# Tuning an antibody Fv against a SUKH-3 domain protein

An aspartate in a short loop between two strands was the landmark of this site, with a helix bearing aromatic and acidic side chains nearby. It belonged to the target, a SUKH-3 domain-containing protein from a Clostridiaceae bacterium, and the binder was an antibody Fv.

Target sequence: MNQNTINRLLYAGWHHNRKININSIKQKYNQIGLEMPNNVEQFLIEFGMIKIDAPDKKYYDVDFNPFKAIGDYFDSDYFRECLIEYGVNDMVYPIGEARQSNLIVLMTEQNVFYCFTDGCLVKVGDCIEDMLDCLVGECRKEEIILN

Starting Fv: VH: EVQLVESGGGLIQPGGSLRLSCAASGLIISHHAISWVRQAPGKGLEWVSVIRHRDLTYYADSVKGRFTISRDNSKNTLYLQMNSLRAEDTAVYYCARGFSFFDSWGQGTLVTVSS VL: DIQMTQSPSSLSASVGDRVTITCQASQDIYDDLNWYQQKPGKAPKLLIYDADNLYTGVPSRFSGSGSGTDFTFTISSLQPEDIATYYCQQSDSYPWTFGQGTRLEIK

Predicted starting complex, target first:
């Protein structure tokens, strides 16, 4: 990870050995019909409930809050149907929001990360570090996926 | 192939109402942000309104309170209800698909507001 | 509202010339800036998205650059079919806004 990514994560409350209890997040996943995969579980244990603010618009904000990402309106069928239009067939799991809650942050079982809204699909990483450099450090460029 | 086809334009008097339609094929309108963008004769482009996921809508100040964007997902059709029309609403009205850039556009439908 | 100011309003150039159009935002819009081409009687066509990304099928003589408030659109070698009006458009904050347009003609 880039040093700026690390600094912003540390300022937001992340540490290398961070572990949180995610039982309530797992319960929320079950309520919406999702079974949390192991890689999503490990991600949320370390990074869940971290909010990185961007008050001066120098950096985009991101909030690794699955409750906000799910809200009252998460529909896994909707997201799958949308992503299939772009050739992405993997199951996706809500892990947070970006750009002032405009984009949902989605994670696959293969550690691929997307941001999505309204037919706008953006690949933001093929691993956790690349995603964090993209969304938190803003030192790695995202890939807009066109259909 | 994405196609957007506008219809419903015509001549109307000031204060009148008109409803525009945008029929979509090759995309499911409920999966995309769809906007109305207008262009007065000989003038530039002006964004008018967008409908987004969860029925979120936004409007340009010039049309707020007079225009209503909506869609019928069963007909895969976007609408623009235009009330209290004014001469300055005279334009070609386009529907356009996109959240952050408009990569599909219809051919436009002309609305003329004159007495 | 974010105002987008294009320069010049119109220009004439010869086939093969390098053409440059600028767009200035009234506030920081990051790279949320798109470029469109519009030929008379036709709908606009997307050329460049997010400041510097060439849209699918667009010829490589078109390019964009910039970030923040100052953006540039370039045609490296003008072709006769490039006669059109060009618009920039910001997608950082609602309402989306367009520049006033630049009319390009062949000498």
């Amino acid at each position: 990870m880039n040093q700026n990514t690390i600094n912003r994560l540390l300022y937001a409350g992340w540490h290398h050995n961070r572990k949180i209890n995610i039982n309530s997040i797992k319960q929320k996943y079950n309520q919406i019909g999702l079974e949390m995969p192991n890689n999503v579980e490990q991600f949320l244990i370390e990074f869940g409930m971290i909010k990185i603010d961007a008050p001066d618009k120098k950096y985009y904000d991101v909030d690794f809050n699955p409750f906000k990402a799910i809200g009252d309106y998460f529909d896994s069928d909707y997201f799958r149907e949308c992503l299939i239009e772009y050739g992405v067939n993997d199951m996706v799991y809500p892990i947070g929001e970006a750009r002032q809650s405009n984009l949902i942050v989605l994670m696959t079982e293969q550690n691929v990360f997307y941001c999505f809204t309204d037919g706008c699909l953006v690949k933001v990483g093929d691993c956790i570090e690349d995603m964090l450099d993209c969304l938190v450090g803003e030192c790695r460029k995202e890939e807009i996926i066109l259909n | 192939e994405v196609q957007l086809v506008e219809s419903g334009g015509g001549l109307i008097q000031p204060g009148g109402s008109l409803r525009l339609s945008c029929a979509a094929s090759g995309l499911i309108i409920s999966h995309h942000a769809i906007s109305w963008v207008r262009q007065a004769p000989g003038k530039g482009l002006e964004w008018v309104s967008v409908i987004r996921h969860r029925d979120l809508t936004y409007y340009a100040d010039s049309v707020k309170g007079r225009f209503t964007i909506s869609r019928d997902n069963s007909k895969n059709t976007l609408y623009l209800q235009m009330n209290s029309l004014r001469a300055e609403d005279t334009a070609v009205y386009y529907c356009a698909r996109g959240f952050s850039f408009f990569d599909s556009w219809g051919q436009g439908t002309l609305v003329t507001v004159s007495s | 509202d974010i105002q987008m100011t294009q320069s010049p309003s119109s220009l004439s150039a010869s086939v093969g010339d390098r053409v440059t159009i600028t767009c200035q935002a009234s506030q920081d819009i990051y790279d949320d800036l798109n470029w469109y081409q519009q030929k008379p009687g036709k709908a606009p066509k997307l050329l460049i998205y997010d400041a510097d990304n060439l849209y699918t099928g667009v010829p490589s003589r078109f390019s964009g650059s910039g970030s923040g408030t100052d953006f540039t659109f370039t045609i490296s070698s003008l072709q006769p079919e490039d006669i059109a009006t060009y618009y920039c458009q910001q997608s950082d904050s609602y309402p989306w806004t367009f520049g006033q347009g630049t009319r390009l003609e062949i000498k």

All structures and binding effects here came from model predictions, so experiments might tell a different story. H: and L: mark the binder's heavy and light chains, numbered sequentially rather than by an antibody scheme. Unprefixed residues are the target's, including that aspartate, D118. Each mutant was built on and compared with the best design so far, called the template.

## 1. H:F101->V

In the H:F101->V mutant, the predicted bond with the target was far weaker than in the template. This CDR-H3 phenylalanine had rested on I144 and L146, a hydrophobic patch near the target's C-terminus. Valine made no consistent contact, probably because it was too short. A few contacts appeared elsewhere, but H:F99 also slipped off D118, so the damage may have spread along the loop. The phenylalanine stayed.

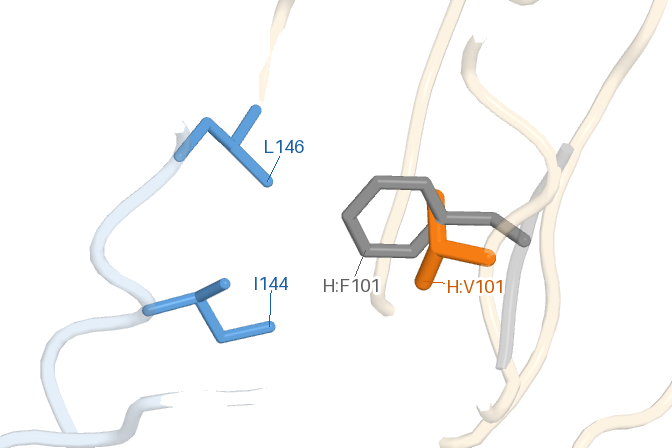
H:F101->V beside I144 and L146, with the old side chain in gray, the new one in orange and target residues in blue. Dashes in these pictures mark polar contacts in a single prediction; the text follows the consensus of the predictions, so the two can differ.

## 2. L:D28->A

Carrying L:D28->A, the binder was predicted to attach about as firmly as before, and the template was kept. Aspartate and alanine alike only grazed K57 from CDR-L1, so there was little to lose. Oddly, H:F101 lost its contacts with I144 and L146, and L:Y55 left L146, at no apparent cost. Lost packing at H:101 may therefore not be the whole explanation for mutant 1.

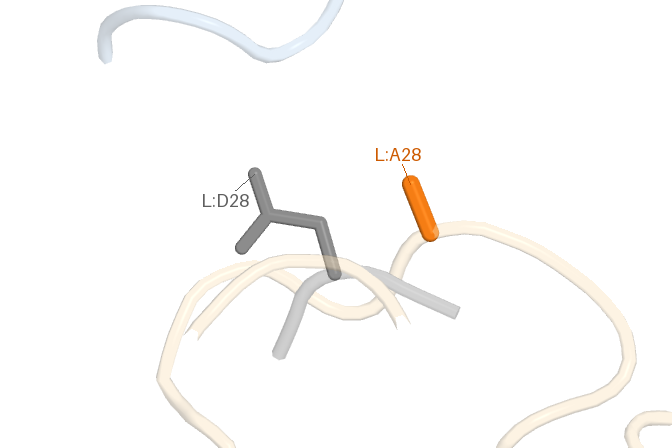
L:D28->A, with no target residue near enough to be drawn.

## 3. H:A33->Y

H:A33->Y greatly weakened predicted binding and was dropped. The CDR-H1 alanine had sat against D118, hydrogen bonding with it backbone to backbone. With tyrosine, the complex could not be modelled reliably. Main-chain pairing requires a close approach, and the likely problem was a ring too bulky for that space.

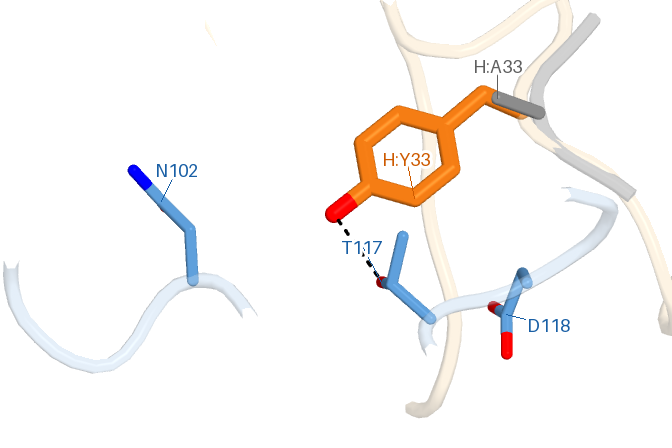
H:A33->Y near N102, T117 and D118.

## 4. H:F99->N

Our calculations indicated that H:F99->N strongly disfavored complex formation. From CDR-H3, the phenylalanine had covered T117, D118 and C120, spanning the target loop and its flanking strands. The mutant, which was discarded, had no dependable binding geometry. Presumably a small polar amide could not replace the broad nonpolar face of the ring.

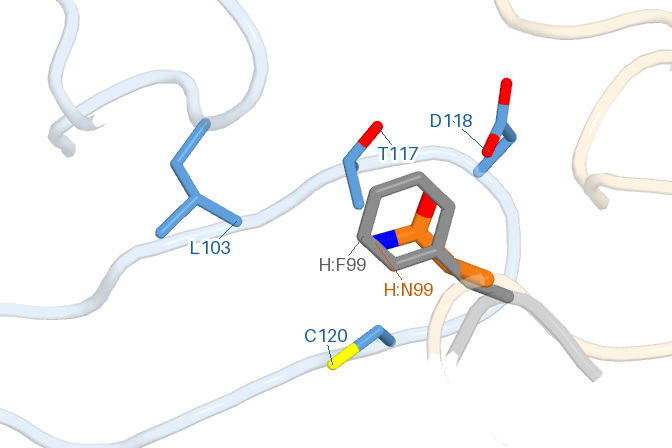
H:F99->N with L103, T117, D118 and C120.

## 5. H:R52->V + L:Y49->N

The computed call for H:R52->V + L:Y49->N was that binding went sharply down. H:R52 in CDR-H2 had lain against D118 and formed a salt bridge with it, while the framework residue L:Y49 had covered I144 and L146. The double mutant could not be placed on the target with confidence, and neither mutation was kept. Losing either the charge pair or the aromatic cover could have hurt, and this mutant could not separate them.

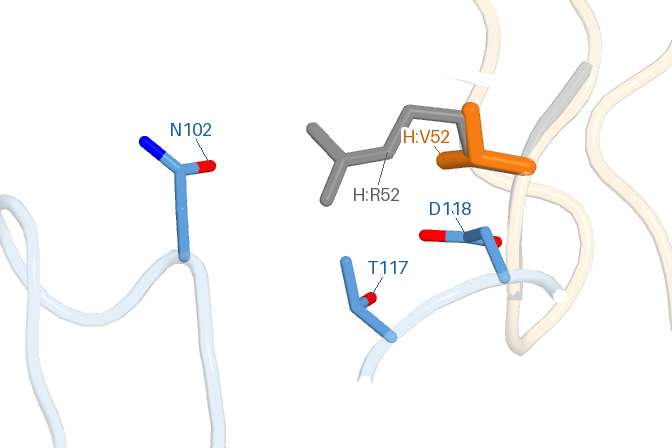
H:R52->V near N102, T117 and D118, with the mutant laid onto the earlier design's pose.

## 6. H:H32->R

With H:H32->R, the modelled bond was about as strong as in the template, which remained in place. The CDR-H1 histidine had hydrogen bonded to E85 and touched G119. Arginine made a salt bridge with E85 and both packed and hydrogen bonded with Y86. However, it gave up G119, and neighboring H:H31 lost its backbone hydrogen bond to that glycine. Gains on the helix seemingly offset losses on the loop.

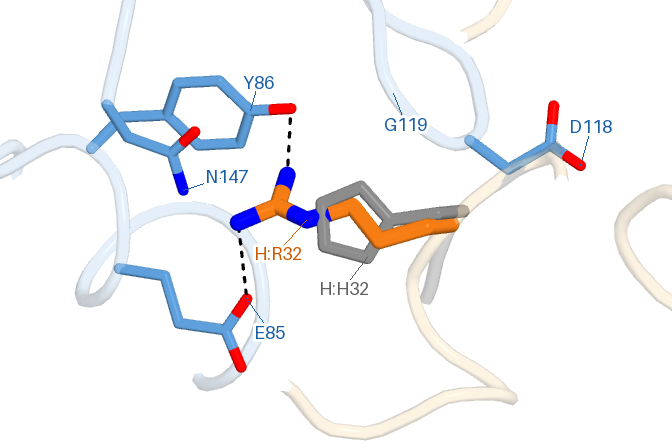
H:H32->R among E85, Y86, D118, G119 and N147.

## 7. H:R52->M

Carrying H:R52->M, the binder was expected to attach far less firmly, so arginine stayed. Methionine is long and flexible too, but it cannot form a salt bridge with D118, and no trustworthy complex emerged. This pointed to arginine's charged tip as the important feature. It also showed that losing H:R52 could suffice to explain mutant 5, leaving the effect of L:Y49->N unresolved.

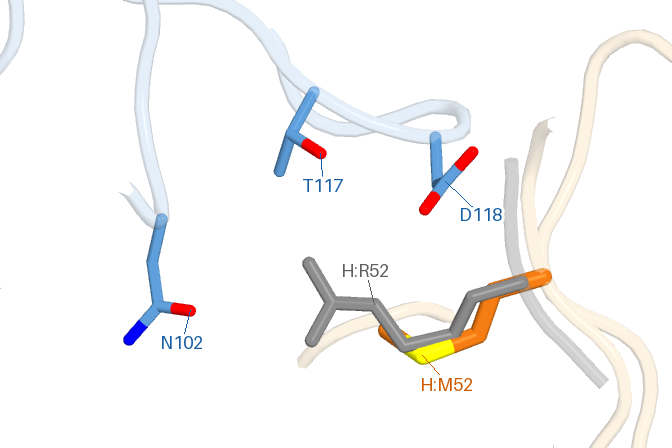
H:R52->M beside N102, T117 and D118.

## 8. H:H53->Y

H:H53->Y strengthened predicted binding and became the new template. The CDR-H2 histidine had packed against Y78 and hydrogen bonded to it. Tyrosine traded that hydrogen bond for one to the backbone of Y73, and extended the packing to F79. The main-chain hydrogen bond to D118 survived. The longer aromatic side chain probably filled this ring-lined corner better while still satisfying its polar tip.

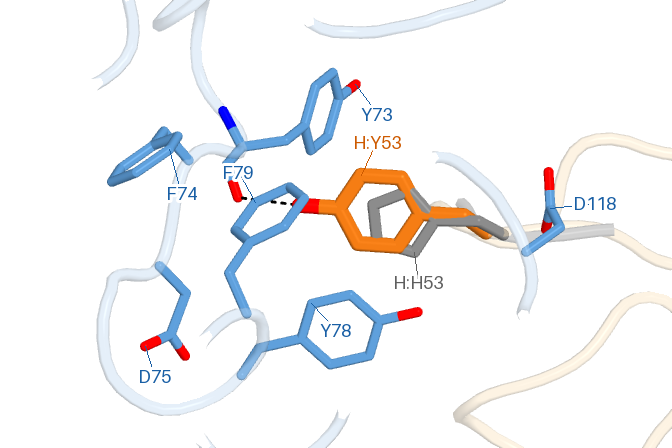
H:H53->Y with Y73, Y78, F79 and D118.

## 9. H:H32->Y

Our calculations indicated that H:H32->Y favored complex formation, and it joined H:Y53 in the template. Tyrosine preserved the histidine's hydrogen bond to E85 and its contact with G119, then added a hydrogen bond to the C-terminal N147. Unlike arginine in mutant 6, it reached a new partner without leaving the loop, which plausibly made the difference.

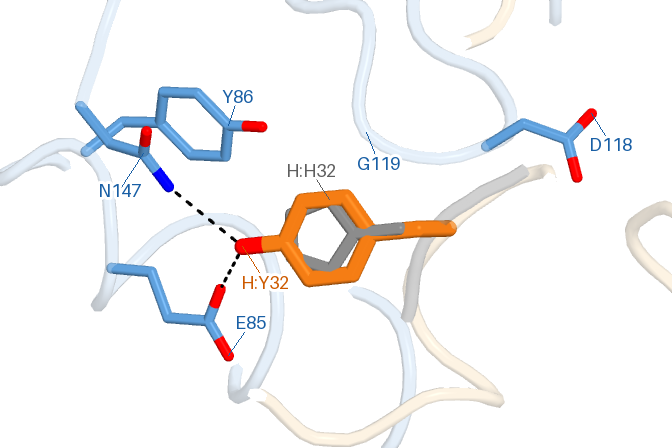
H:H32->Y surrounded by E85, Y86, G119 and N147.

## 10. H:H31->L

For H:H31->L, the call was a steep drop in predicted binding, and histidine was retained. This CDR-H1 residue had lain along the helix at Y78, E81 and C82, with a hydrogen bond to E85. Leucine kept Y78, C82 and the backbone link to G119, but lost both glutamates. Its backbone hydrogen bonded to Y78 while that of H:S30 let go, and the salt bridge from L:D32 to R99 disappeared. A purely nonpolar side chain seemed a poor match for this partly acidic surface.

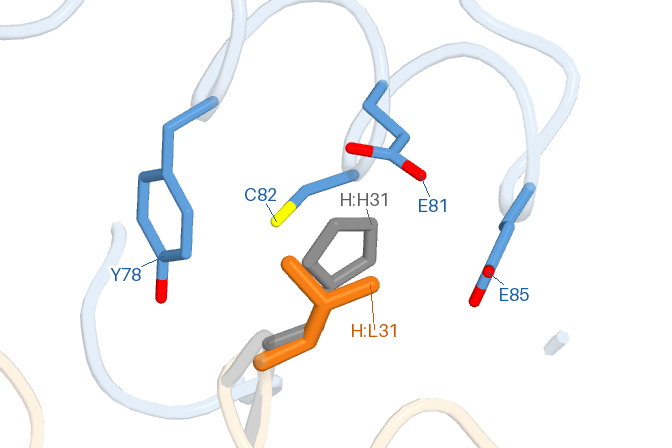
H:H31->L against Y78, E81, C82 and E85.

## 11. H:R54->L + L:Y30->Q

In the H:R54->L + L:Y30->Q mutant, predicted binding roughly matched the template, so neither mutation was adopted. In CDR-H2, leucine kept the arginine's packing on Y73 but lost its hydrogen bond to the A69 backbone. In CDR-L1, tyrosine had lain against K57 and K58 and hydrogen bonded to their backbones, whereas glutamine simply touched K57 and Y60. Those hydrogen bonds apparently mattered little, unless the two mutations compensated for each other.

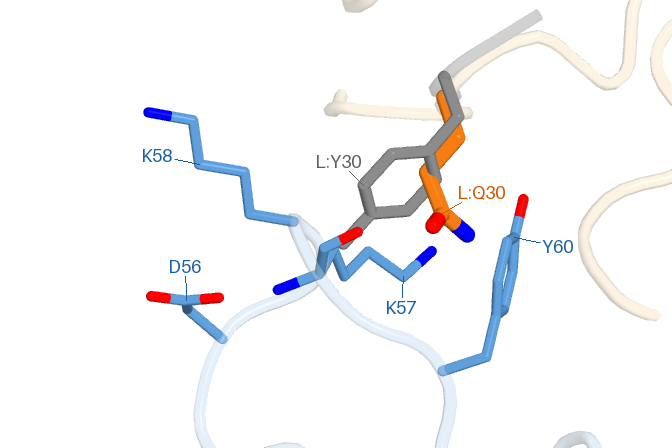
L:Y30->Q near D56, K57, K58 and Y60.

## 12. H:R54->M + L:Y49->W

Carrying H:R54->M + L:Y49->W, the binder was predicted to hold on much less firmly, and both were discarded. Methionine behaved like the earlier leucine, keeping Y73 and losing A69. Tryptophan at L:49 touched I144 but no longer L146. Since mutant 11 had tolerated a similar change at H:54, a poorly fitting tryptophan was the likelier culprit, though it was never tested alone.

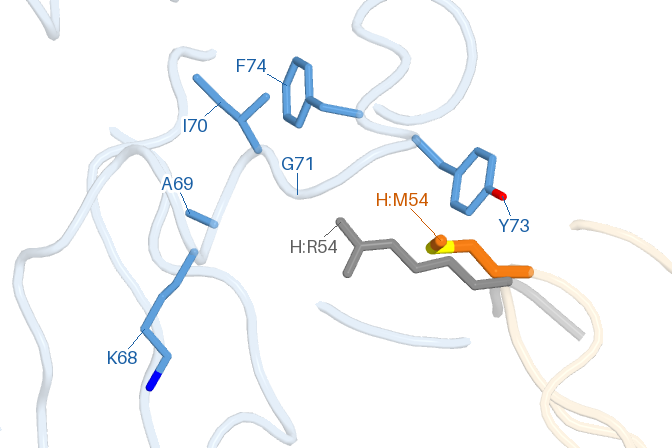
H:R54->M alongside A69, I70, G71 and Y73.

## 13. L:Y30->D

L:Y30->D left computed binding essentially unchanged and was not carried forward. Aspartate gave up the tyrosine's contacts with K57 and K58 and hydrogen bonded to Y60 instead. Despite its charge, it formed no salt bridge with either lysine. Together with mutant 11, this suggested a forgiving position.

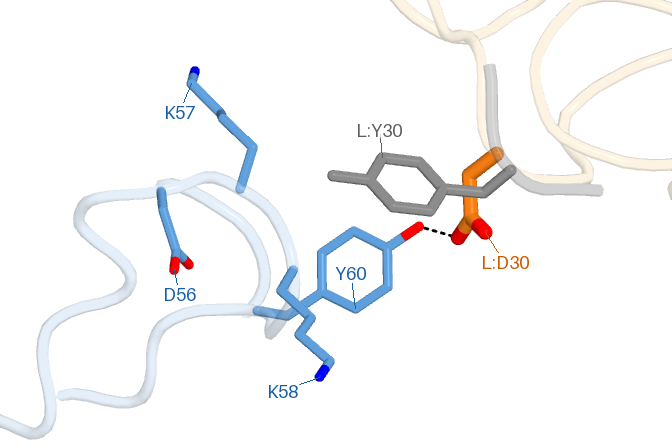
L:Y30->D near D56, K57, K58 and Y60.

## 14. H:Y32->W

Our calculations indicated that H:Y32->W was about neutral toward complex formation, so tyrosine stayed. Tryptophan lost the hydrogen bonds to E85 and N147, but packed against G119 and N147. Nearby contacts reshuffled: H:R52 gained a hydrogen bond to T117, for example, while H:H31 lost its backbone link to G119. Tyrosine's particular hydrogen bonds thus looked replaceable, and the shared advantage may have been a large ring spanning G119 and N147.

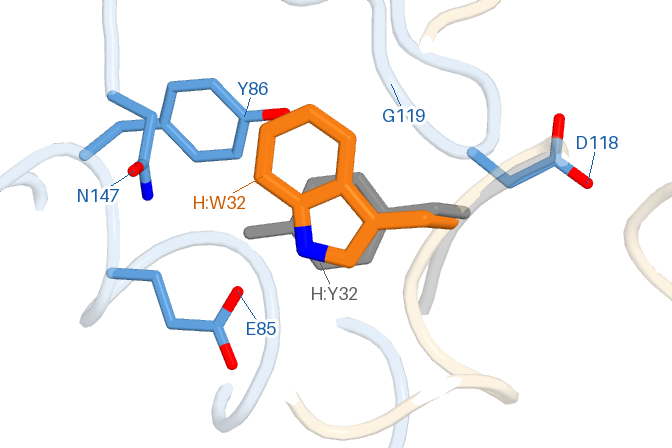
H:Y32->W among E85, Y86, G119 and N147.

## 15. L:D31->I + L:S93->N

The call for L:D31->I + L:S93->N was that predicted binding went up, and the pair entered the template. Neither residue at L:31 in CDR-L1 made a lasting target contact. In CDR-L3, serine had brushed K57, and asparagine brushed K57 and Q100. Meanwhile, L:D28 and L:D92 settled against K57, and L:Y30 lost its hydrogen bond to that lysine's backbone. The direct contacts did not explain the gain. A subtle loop rearrangement was possible, but neither mutation could be credited individually.

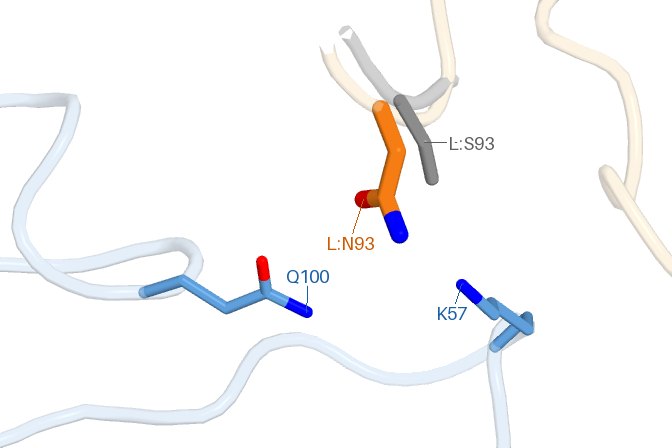
L:S93->N near K57 and Q100.

## What this target wants from a binder

The best design carried H:H53->Y + H:H32->Y + L:D31->I + L:S93->N. It had a confidently modelled interface and was predicted to bind far better than the starting Fv.

Final Fv: VH: EVQLVESGGGLIQPGGSLRLSCAASGLIISHYAISWVRQAPGKGLEWVSVIRYRDLTYYADSVKGRFTISRDNSKNTLYLQMNSLRAEDTAVYYCARGFSFFDSWGQGTLVTVSS VL: DIQMTQSPSSLSASVGDRVTITCQASQDIYIDLNWYQQKPGKAPKLLIYDADNLYTGVPSRFSGSGSGTDFTFTISSLQPEDIATYYCQQSDNYPWTFGQGTRLEIK

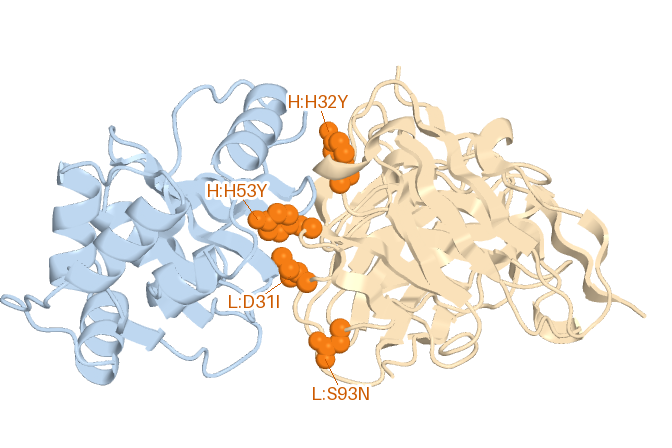
The whole final complex, with the target in pale blue, the binder in pale orange and side chains that differ from the start as orange spheres.

The predictions favored a close fit around D118, with a positively charged arginine at H:52, a small residue at H:33 and a broad hydrophobic ring at H:99. Around that core, they favored tyrosine at H:53 against Y78 and F79, tyrosine or tryptophan at H:32 reaching N147, and a polar histidine at H:31 facing the helix glutamates.

They also supported keeping phenylalanine at H:101, although it made no steady contact in the final model, and more tentatively tyrosine at L:49 over I144 and L146. L:28, L:30 and probably H:54 were more permissive, while L:I31 and L:N93 were supported only as a pair. The changes to avoid, by these calculations, were adding bulk at H:33, removing the charge at H:52, shrinking either CDR-H3 phenylalanine and putting a purely nonpolar side chain at H:31.